The target is a DUF222 domain-containing protein from Mycolicibacterium fluoranthenivorans.

Target sequence: MGPPSETELAWAIVEHATTHLTFRKRSEICMHIGAGDARLAIEIVLKSYVAAQRVLPGYLAAGAHAWIACYSGNVDEPRIRRLIHDATSTPATSEEH

Starting antibody Fv, with its heavy chain (HC) and light chain (LC) each numbered sequentially: VH: EVQLQQSGAELVKPGASVKLSCTASGFNITYFLMHWVKQRPEKGLEWIGRIFPGNGATKYDPKFQDKATITADTSSNTAYLQLSSLTSEDTAVYYCAGEGWYPGDYWGQGTTLTVSS VL: DIQMTQSPASLSASVGETVTITCRASGNIYNDLAWYQQKQGKSPQLLVYNAKKLADGVPSRFSGSGSGTQYSLKINSLQPEDFGSYYCQHDDSNKYTFGGGTKLEIK

Co-folded model of the target and the binder:
Amino acid sequence: MGPPSETELAWAIVEHATTHLTFRKRSEICMHIGAGDARLAIEIVLKSYVAAQRVLPGYLAAGAHAWIACYSGNVDEPRIRRLIHDATSTPATSEEH
Amino acid sequence: EVQLQQSGAELVKPGASVKLSCTASGFNITYFLMHWVKQRPEKGLEWIGRIFPGNGATKYDPKFQDKATITADTSSNTAYLQLSSLTSEDTAVYYCAGEGWYPGDYWGQGTTLTVSS
Amino acid sequence: DIQMTQSPASLSASVGETVTITCRASGNIYNDLAWYQQKQGKSPQLLVYNAKKLADGVPSRFSGSGSGTQYSLKINSLQPEDFGSYYCQHDDSNKYTFGGGTKLEIK
């Protein structure tokens, strides 16, 4: 099995994120996918995981890493890799709040 | 056909090290999370750690941080678990599991490790 | 770190009965929960993912439910092939977190 397309990954993450997204936010992200801006949709939904203190499940993390590995020399690659890292890193559980 | 084939049973002495293998067929481990899980006799499942073979990144449960080393060789499509300073508490079945970009995972058949004097 | 508390540890039931196994997470896991069946001498097999979705080939007598921190696996009309051990598992890409397991025995 090869890496997902941008569009496939965007839809998969948005579907999973419904458990922490508002209807309005989900609709906004879906509109970006429909307009052909799947990469922007992925960035927005990954940020929503960090904001929700939620971590991607393994299969979506595998998909995101497989997808971004196809980026070579893109100026946005380091920023997107950071977003994936943040959405796959355990929130600071030793922090008292 | 997707399959994870694990190396055969091991009988080793305390204090030794062992390296277990897990070879995938039907998929490329480069695009998967490869997990290792321990199960002692009559006990539950304990996650040891995992690797992303495509970039080599690893994570370990703190209990196994100083016991286990997980590596992978994408050219042979094989993941490895090395266990060091073996004691009787390391006697268990060890499973590998592969997690691709769709929900679900594939499990190997398990490798029995017996640590005995 | 999220911890999973699974109950009961063991359960005896007759063929045809309905049984329920529960898992409690130490924090919200957003339905990132799977259920596995393990028969003696075999590797675990996925039954349910994303709390409620049946894996391919799993009979409809299995169902998952729950949200937040409380989750359940229900087996309707228990069959002889259903006995074995069951595990819940939380998957957050950093680790697999397993419940303690439930051994289901047929009376």

Every structure and outcome here comes from a computer prediction, and none is a laboratory measurement.

## Round 1: HC A57D

What does an acid do in place of HC A57, a CDR-H2 residue with no steady contact with the target?

Result: The predicted stability of the complex is essentially unchanged. The aspartate makes no lasting contact either, so its charge probably has nothing to act on. The starting design stays.

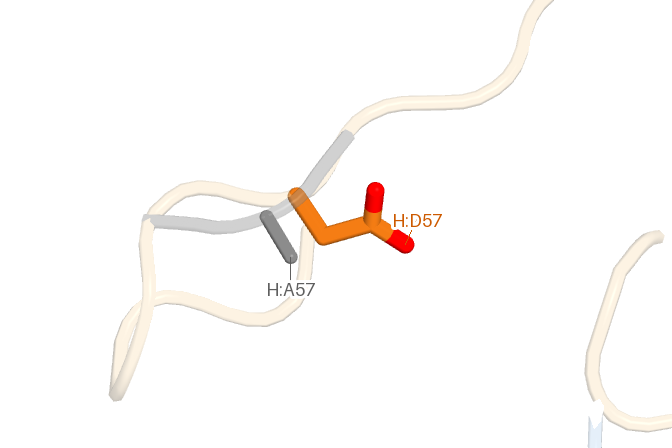
HC A57D has no target residue near enough to draw; close-ups show the old side chain in gray, the new one in orange and target residues in blue. Only one of the repeated predictions is pictured each time, with dashes for its possible hydrogen bonds; a bond that most other predictions lack is treated as absent in the text.

## Round 2: LC D32E

LC D32, in CDR-L1, hydrogen-bonds to the target's H16 and forms a salt bridge with R54. What happens when D32E lengthens it by one carbon?

Result: The mutation is predicted to destabilize the complex greatly and is dropped. Glutamate keeps the hydrogen bond and presses against H16 and P57, but the salt bridge disappears, as do contacts elsewhere with the target's P3, T19 and Y59. The charge is the same, so the likely problem is length.

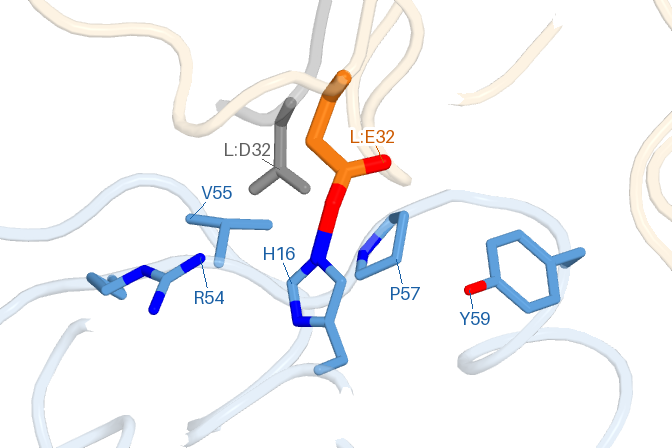
LC D32E with target residues H16, R54, V55, P57 and Y59.

## Round 3: LC S93P

LC S93, in CDR-L3, hydrogen-bonds to the backbone of the target's L56. How does proline, which has no hydrogen to donate, fare here?

Result: S93P is predicted to stabilize the complex, giving a new best design so far. The hydrogen bonds go, and the ring settles against the target's L56, P57, G58 and A61, where a loop runs into a helix. This largely nonpolar patch probably suits proline, which may also stiffen CDR-L3.

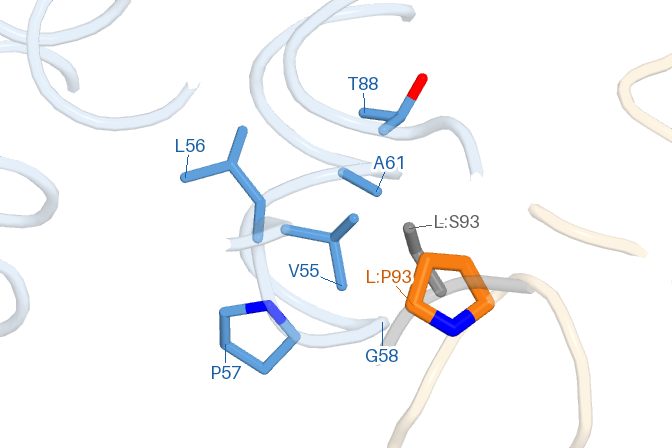
LC S93P with target residues V55, L56, P57, G58, A61 and T88.

## Round 4: LC D91N

LC D91, also in CDR-L3, rests against the target's P57 and hydrogen-bonds to the G58 backbone through both its side chain and its main chain. Does swapping its charge for an amide in D91N matter?

Result: Predicted stability hardly moves, and D91 stays. Asparagine loses the P57 contact and the main-chain bond but still hydrogen-bonds to the G58 backbone, suggesting that a polar group can serve here without being charged.

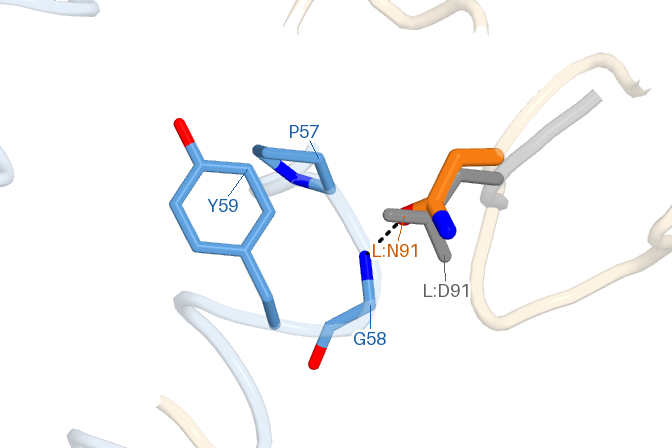
LC D91N with target residues P57, G58 and Y59.

## Round 5: LC P93G and LC N94Y

LC P93 covers the target's L56 to G58 and A61, while LC N94 bonds to the T88 backbone and touches S89. What comes of pairing P93G with N94Y?

Result: A large destabilization of the complex is predicted, and neither mutation is kept. Glycine restores a backbone hydrogen bond to L56 but gives up the ring's contacts, and tyrosine lies against T90 without the bond to T88. A looser CDR-L3 is a plausible cause, though either mutation could be responsible.

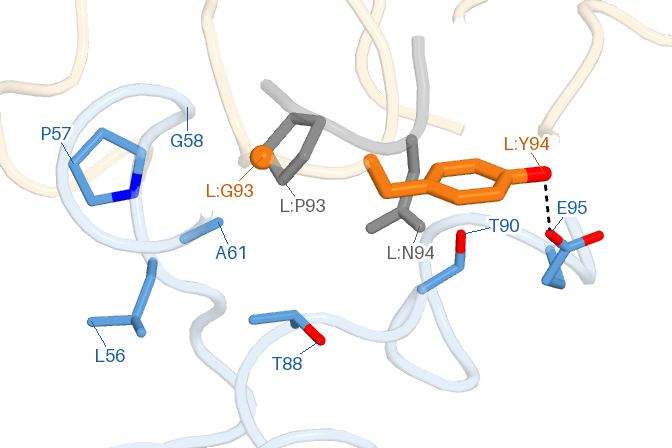
LC P93G and N94Y with target residues including L56, P57, G58, A61, T88 and T90.

## Round 6: HC F52Y and LC Y30D

HC F52, in CDR-H2, sits against the target's A61 and H65, and LC Y30, in CDR-L1, leans on R54. What if F52Y adds a hydroxyl while Y30D trades a ring for an acid?

Result: The complex is predicted to be about as stable as before, so the pair is set aside. HC Y52 keeps H65 but loses A61, while LC D30 gains a salt bridge and a backbone hydrogen bond with R54. Gains and losses may cancel, or both may be minor.

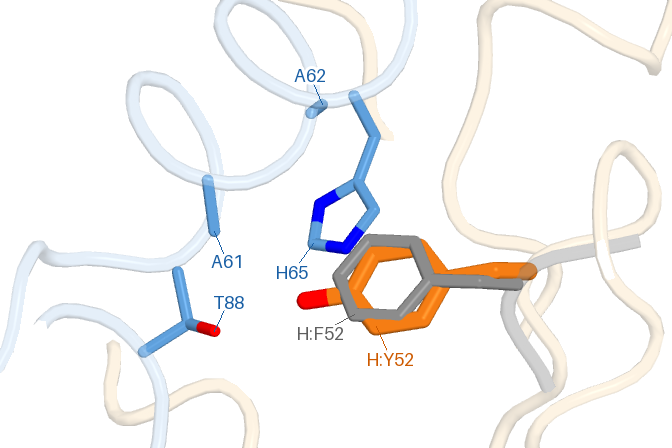
HC F52Y with target residues A61, A62, H65 and T88.

## Round 7: LC Y30G and LC D32H

LC Y30 touches the target's R54, and LC D32 now hydrogen-bonds to H16 and lies beside P57. How does CDR-L1 respond to Y30G together with D32H?

Result: This pair is predicted to destabilize the complex severely and is discarded. Glycine only grazes the target. Histidine keeps the H16 bond and adds contacts with V55, but LC D91 loses its main-chain bond to G58. The larger ring may nudge the neighboring loop, although removing the tyrosine could matter as much.

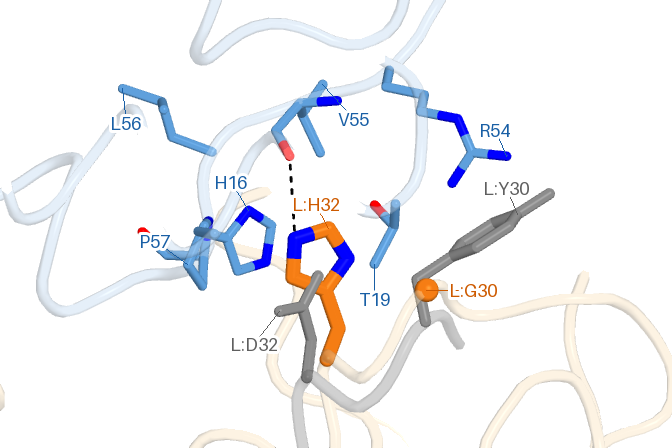
LC D32H and Y30G with target residues including H16, T19, R54, V55 and P57.

## Round 8: HC E99T and LC D32E

HC E99, in CDR-H3, lies against the target's G58 and Y59 and bonds to the Y59 backbone. LC D32 meets H16 and P57. What follows from combining E99T with D32E?

Result: Together they are predicted to destabilize the complex, and both are left behind. Threonine keeps the G58 and Y59 contacts without the hydrogen bond. LC E32 pairs with R54 this time but loses its bond to H16. Round 2 makes D32E the likelier cause, though E99T may contribute.

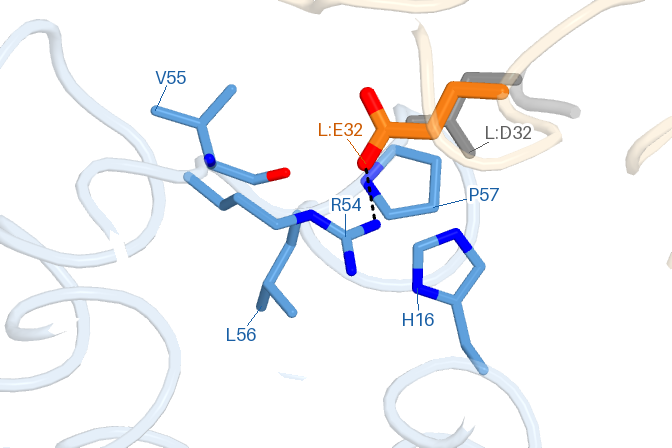
LC D32E with target residues H16, R54, V55, L56 and P57.

## Round 9: HC E99D and HC Y102V

HC E99 reaches the target's G58 and Y59, while HC Y102, further along CDR-H3, has no consistent contact in the best design so far. What does shrinking both through E99D and Y102V do?

Result: No clear change in stability is predicted, and neither is adopted. Aspartate touches only G58, and valine finds no steady partner. The hydrogen bond from HC E99 to Y59 therefore looks dispensable.

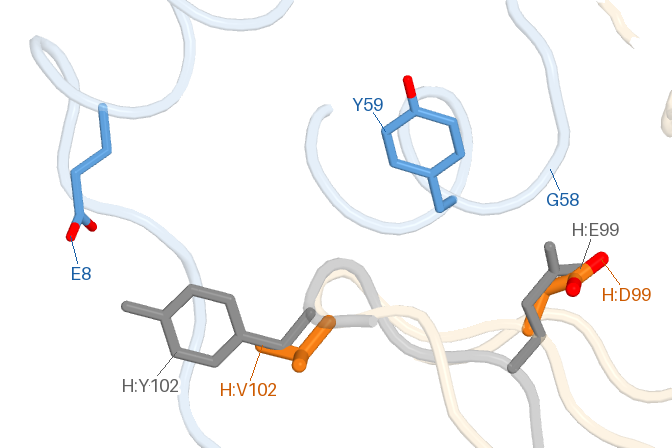
HC E99D and Y102V with target residues E8, G58 and Y59.

## Round 10: HC E99Q and HC Y102R

HC E99 still bonds to the target's Y59, and HC Y102 remains without a partner. What if E99Q removes a negative charge and Y102R adds a positive one?

Result: The pair is predicted to stabilize the complex, and both mutations enter the best design so far. Glutamine stays against G58 and Y59 without the hydrogen bond. Arginine reaches the target's M1 and forms a salt bridge with E8. That pairing is an appealing explanation, but neither mutation is tested alone.

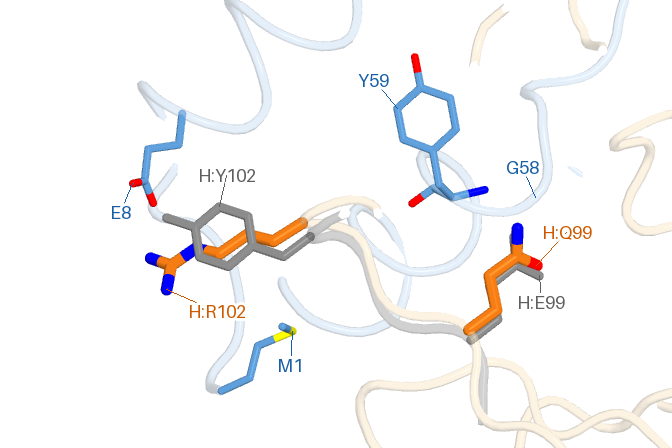
HC E99Q and Y102R with target residues M1, E8, G58 and Y59.

## Round 11: HC L33N and LC N94S

HC L33, in CDR-H1, touches the target's G58. LC N94 bonds to the T88 backbone and contacts S89 and T90. How do the small polar replacements L33N and N94S compare?

Result: They are predicted to destabilize the complex and are not retained. Asparagine only brushes G58 and A62, serine scarcely reaches T88, and LC P93 slips away from G58 and A61. Both new side chains seem to fill their sites poorly, and their effects cannot be separated.

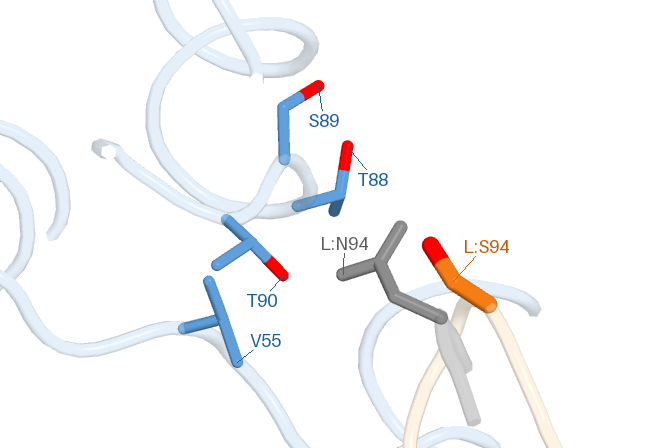
LC N94S with target residues V55, T88, S89 and T90.

## Round 12: HC N55D and LC D91G

HC N55, in CDR-H2, just skims the target's H65, whereas LC D91 contacts P57 and bonds to the G58 backbone. What is the effect of N55D with D91G?

Result: The prediction is that they destabilize the complex, so both are dropped. HC D55 makes only faint contact with H65 and R81. LC G91 keeps the main-chain bond to G58 but has no side chain to add to it. Since asparagine is tolerated there, losing the polar side chain may be the cost, though N55D could share in it.

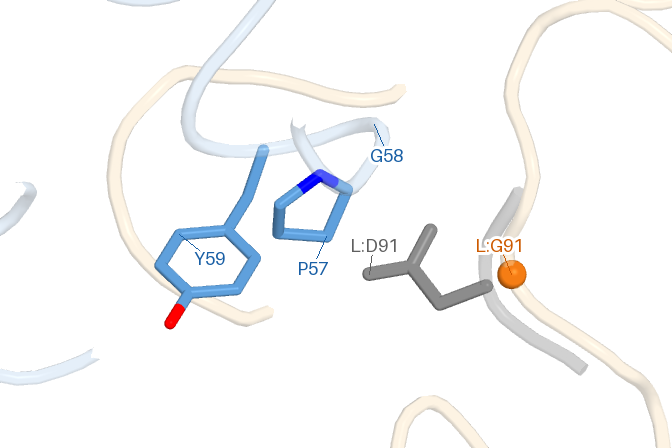
LC D91G with target residues P57, G58 and Y59.

## Round 13: HC Q99Y and LC D32E

HC Q99 lies against the target's G58 and Y59, and LC D32 currently engages H16, R54 and P57. What happens when Q99Y and D32E enlarge both?

Result: Here the mutations are predicted to destabilize the complex, leaving the best design so far as it is. Tyrosine leaves G58 and Y59 and only grazes A62. Glutamate keeps the R54 salt bridge but loses the H16 hydrogen bond, again suggesting an awkward length, though the tyrosine may also count.

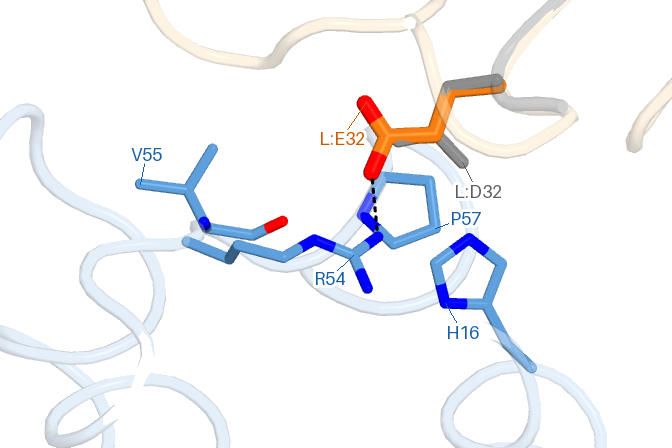
LC D32E with target residues H16, R54, V55 and P57.

## Round 14: HC L33F and HC G104I

HC L33 touches only the target's G58, and HC G104, in CDR-H3, makes no steady contact. What does the extra hydrophobic bulk of L33F and G104I do?

Result: These mutations are predicted to stabilize the complex, and both are carried forward. Phenylalanine spreads over the target's A61, A62 and H65, isoleucine meets M1, and LC D91 gains a bond to the Y59 backbone. The small alanines probably leave room for a ring on this helix, and methionine suits a nonpolar neighbor. Either mutation, or both, could supply the gain.

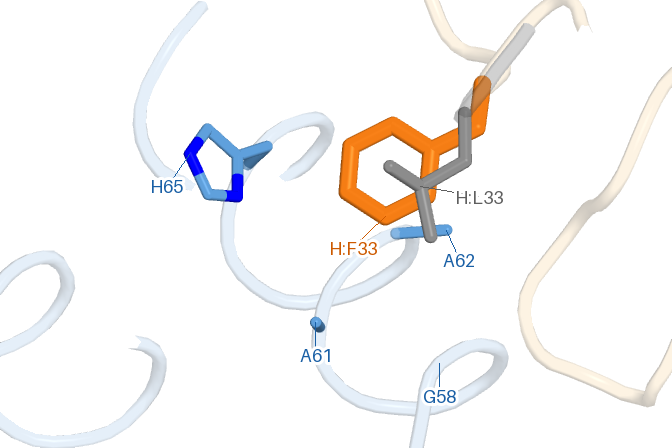
HC L33F with target residues G58, A61, A62 and H65.

## Round 15: HC F33K and LC Y49S

HC F33 covers the target's A61, A62 and H65, and LC Y49, a framework residue, rests against Y59. What follows when F33K and Y49S replace both rings?

Result: The pair is predicted to destabilize the complex sharply and is rejected. No reliable binding pose emerges, so there are no new contacts to read. Placing a charge on an alanine-rich surface and removing a partner of Y59 are both plausible causes.

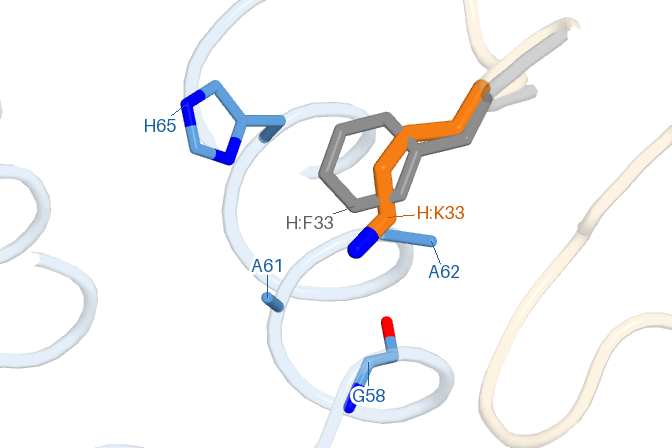
HC F33K, with the variant laid onto the earlier design's pose, beside target residues G58, A61, A62 and H65.

## Round 16: HC Q99Y and LC A55K

HC Q99 contacts the target's G58 and Y59, while LC A55, in CDR-L2, has no regular partner. How does Q99Y fare alongside A55K?

Result: Predicted stability stays about level, and neither mutation is kept. Tyrosine holds on to G58 and Y59 this time, and lysine makes no steady contact. This points toward D32E as the trouble in round 13, although the surrounding design has changed since.

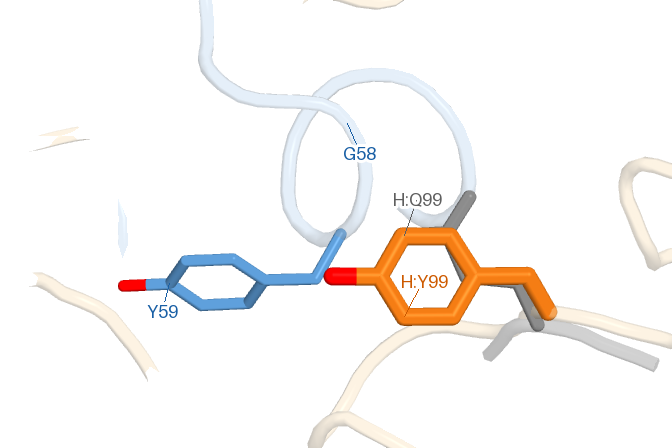
HC Q99Y with target residues G58 and Y59.

## What the predictions favor

The best design overall comes from round 14 and carries LC S93P with HC L33F, E99Q, Y102R and G104I. Its modelled interface is confident, and the mutations together are predicted to stabilize the complex greatly relative to the start.

Final sequence: VH: EVQLQQSGAELVKPGASVKLSCTASGFNITYFFMHWVKQRPEKGLEWIGRIFPGNGATKYDPKFQDKATITADTSSNTAYLQLSSLTSEDTAVYYCAGQGWRPIDYWGQGTTLTVSS VL: DIQMTQSPASLSASVGETVTITCRASGNIYNDLAWYQQKQGKSPQLLVYNAKKLADGVPSRFSGSGSGTQYSLKINSLQPEDFGSYYCQHDDPNKYTFGGGTKLEIK

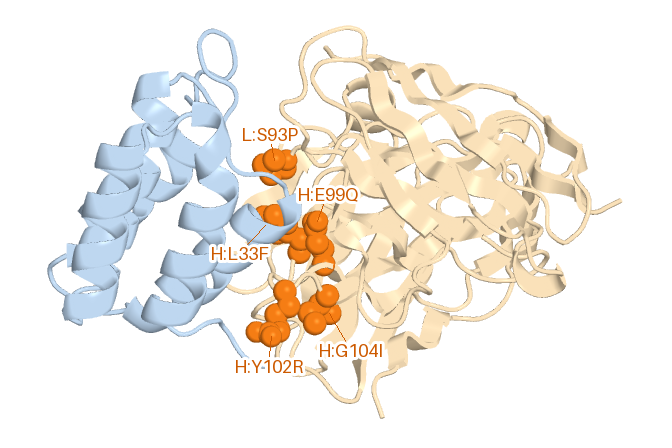
The whole final complex, with the target in pale blue, the binder in pale orange and the side chains that differ from the start as orange spheres.

The predictions favor close, nonpolar cover of the target from L56 to A66. Proline at LC 93 is the only improvement isolated as a single mutation. Aromatic rings at HC 33, HC 52 and LC 49 lie along the helix, and HC 99 appears to accept several kinds of side chain.

Near the target's N-terminus, the favored design places arginine at HC 102 opposite E8 and isoleucine at HC 104 beside M1, though each arrives with another mutation. HC W101, touching the target's P4, E8, A12 and G63, and LC K53, paired with E15, also support the interface but are never varied.

Polar contacts seem to depend on fit. The predictions favor a short acid at LC 32 beside the target's H16, aspartate or asparagine at LC 91 for the G58 backbone, and asparagine at LC 94 for the T88 to T90 loop. They argue against a larger residue at LC 32 and, from paired mutations only, against polar or charged residues at HC 33 and glycine at LC 30, 91 or 93. Adding a charge where it finds no partner brings no predicted benefit.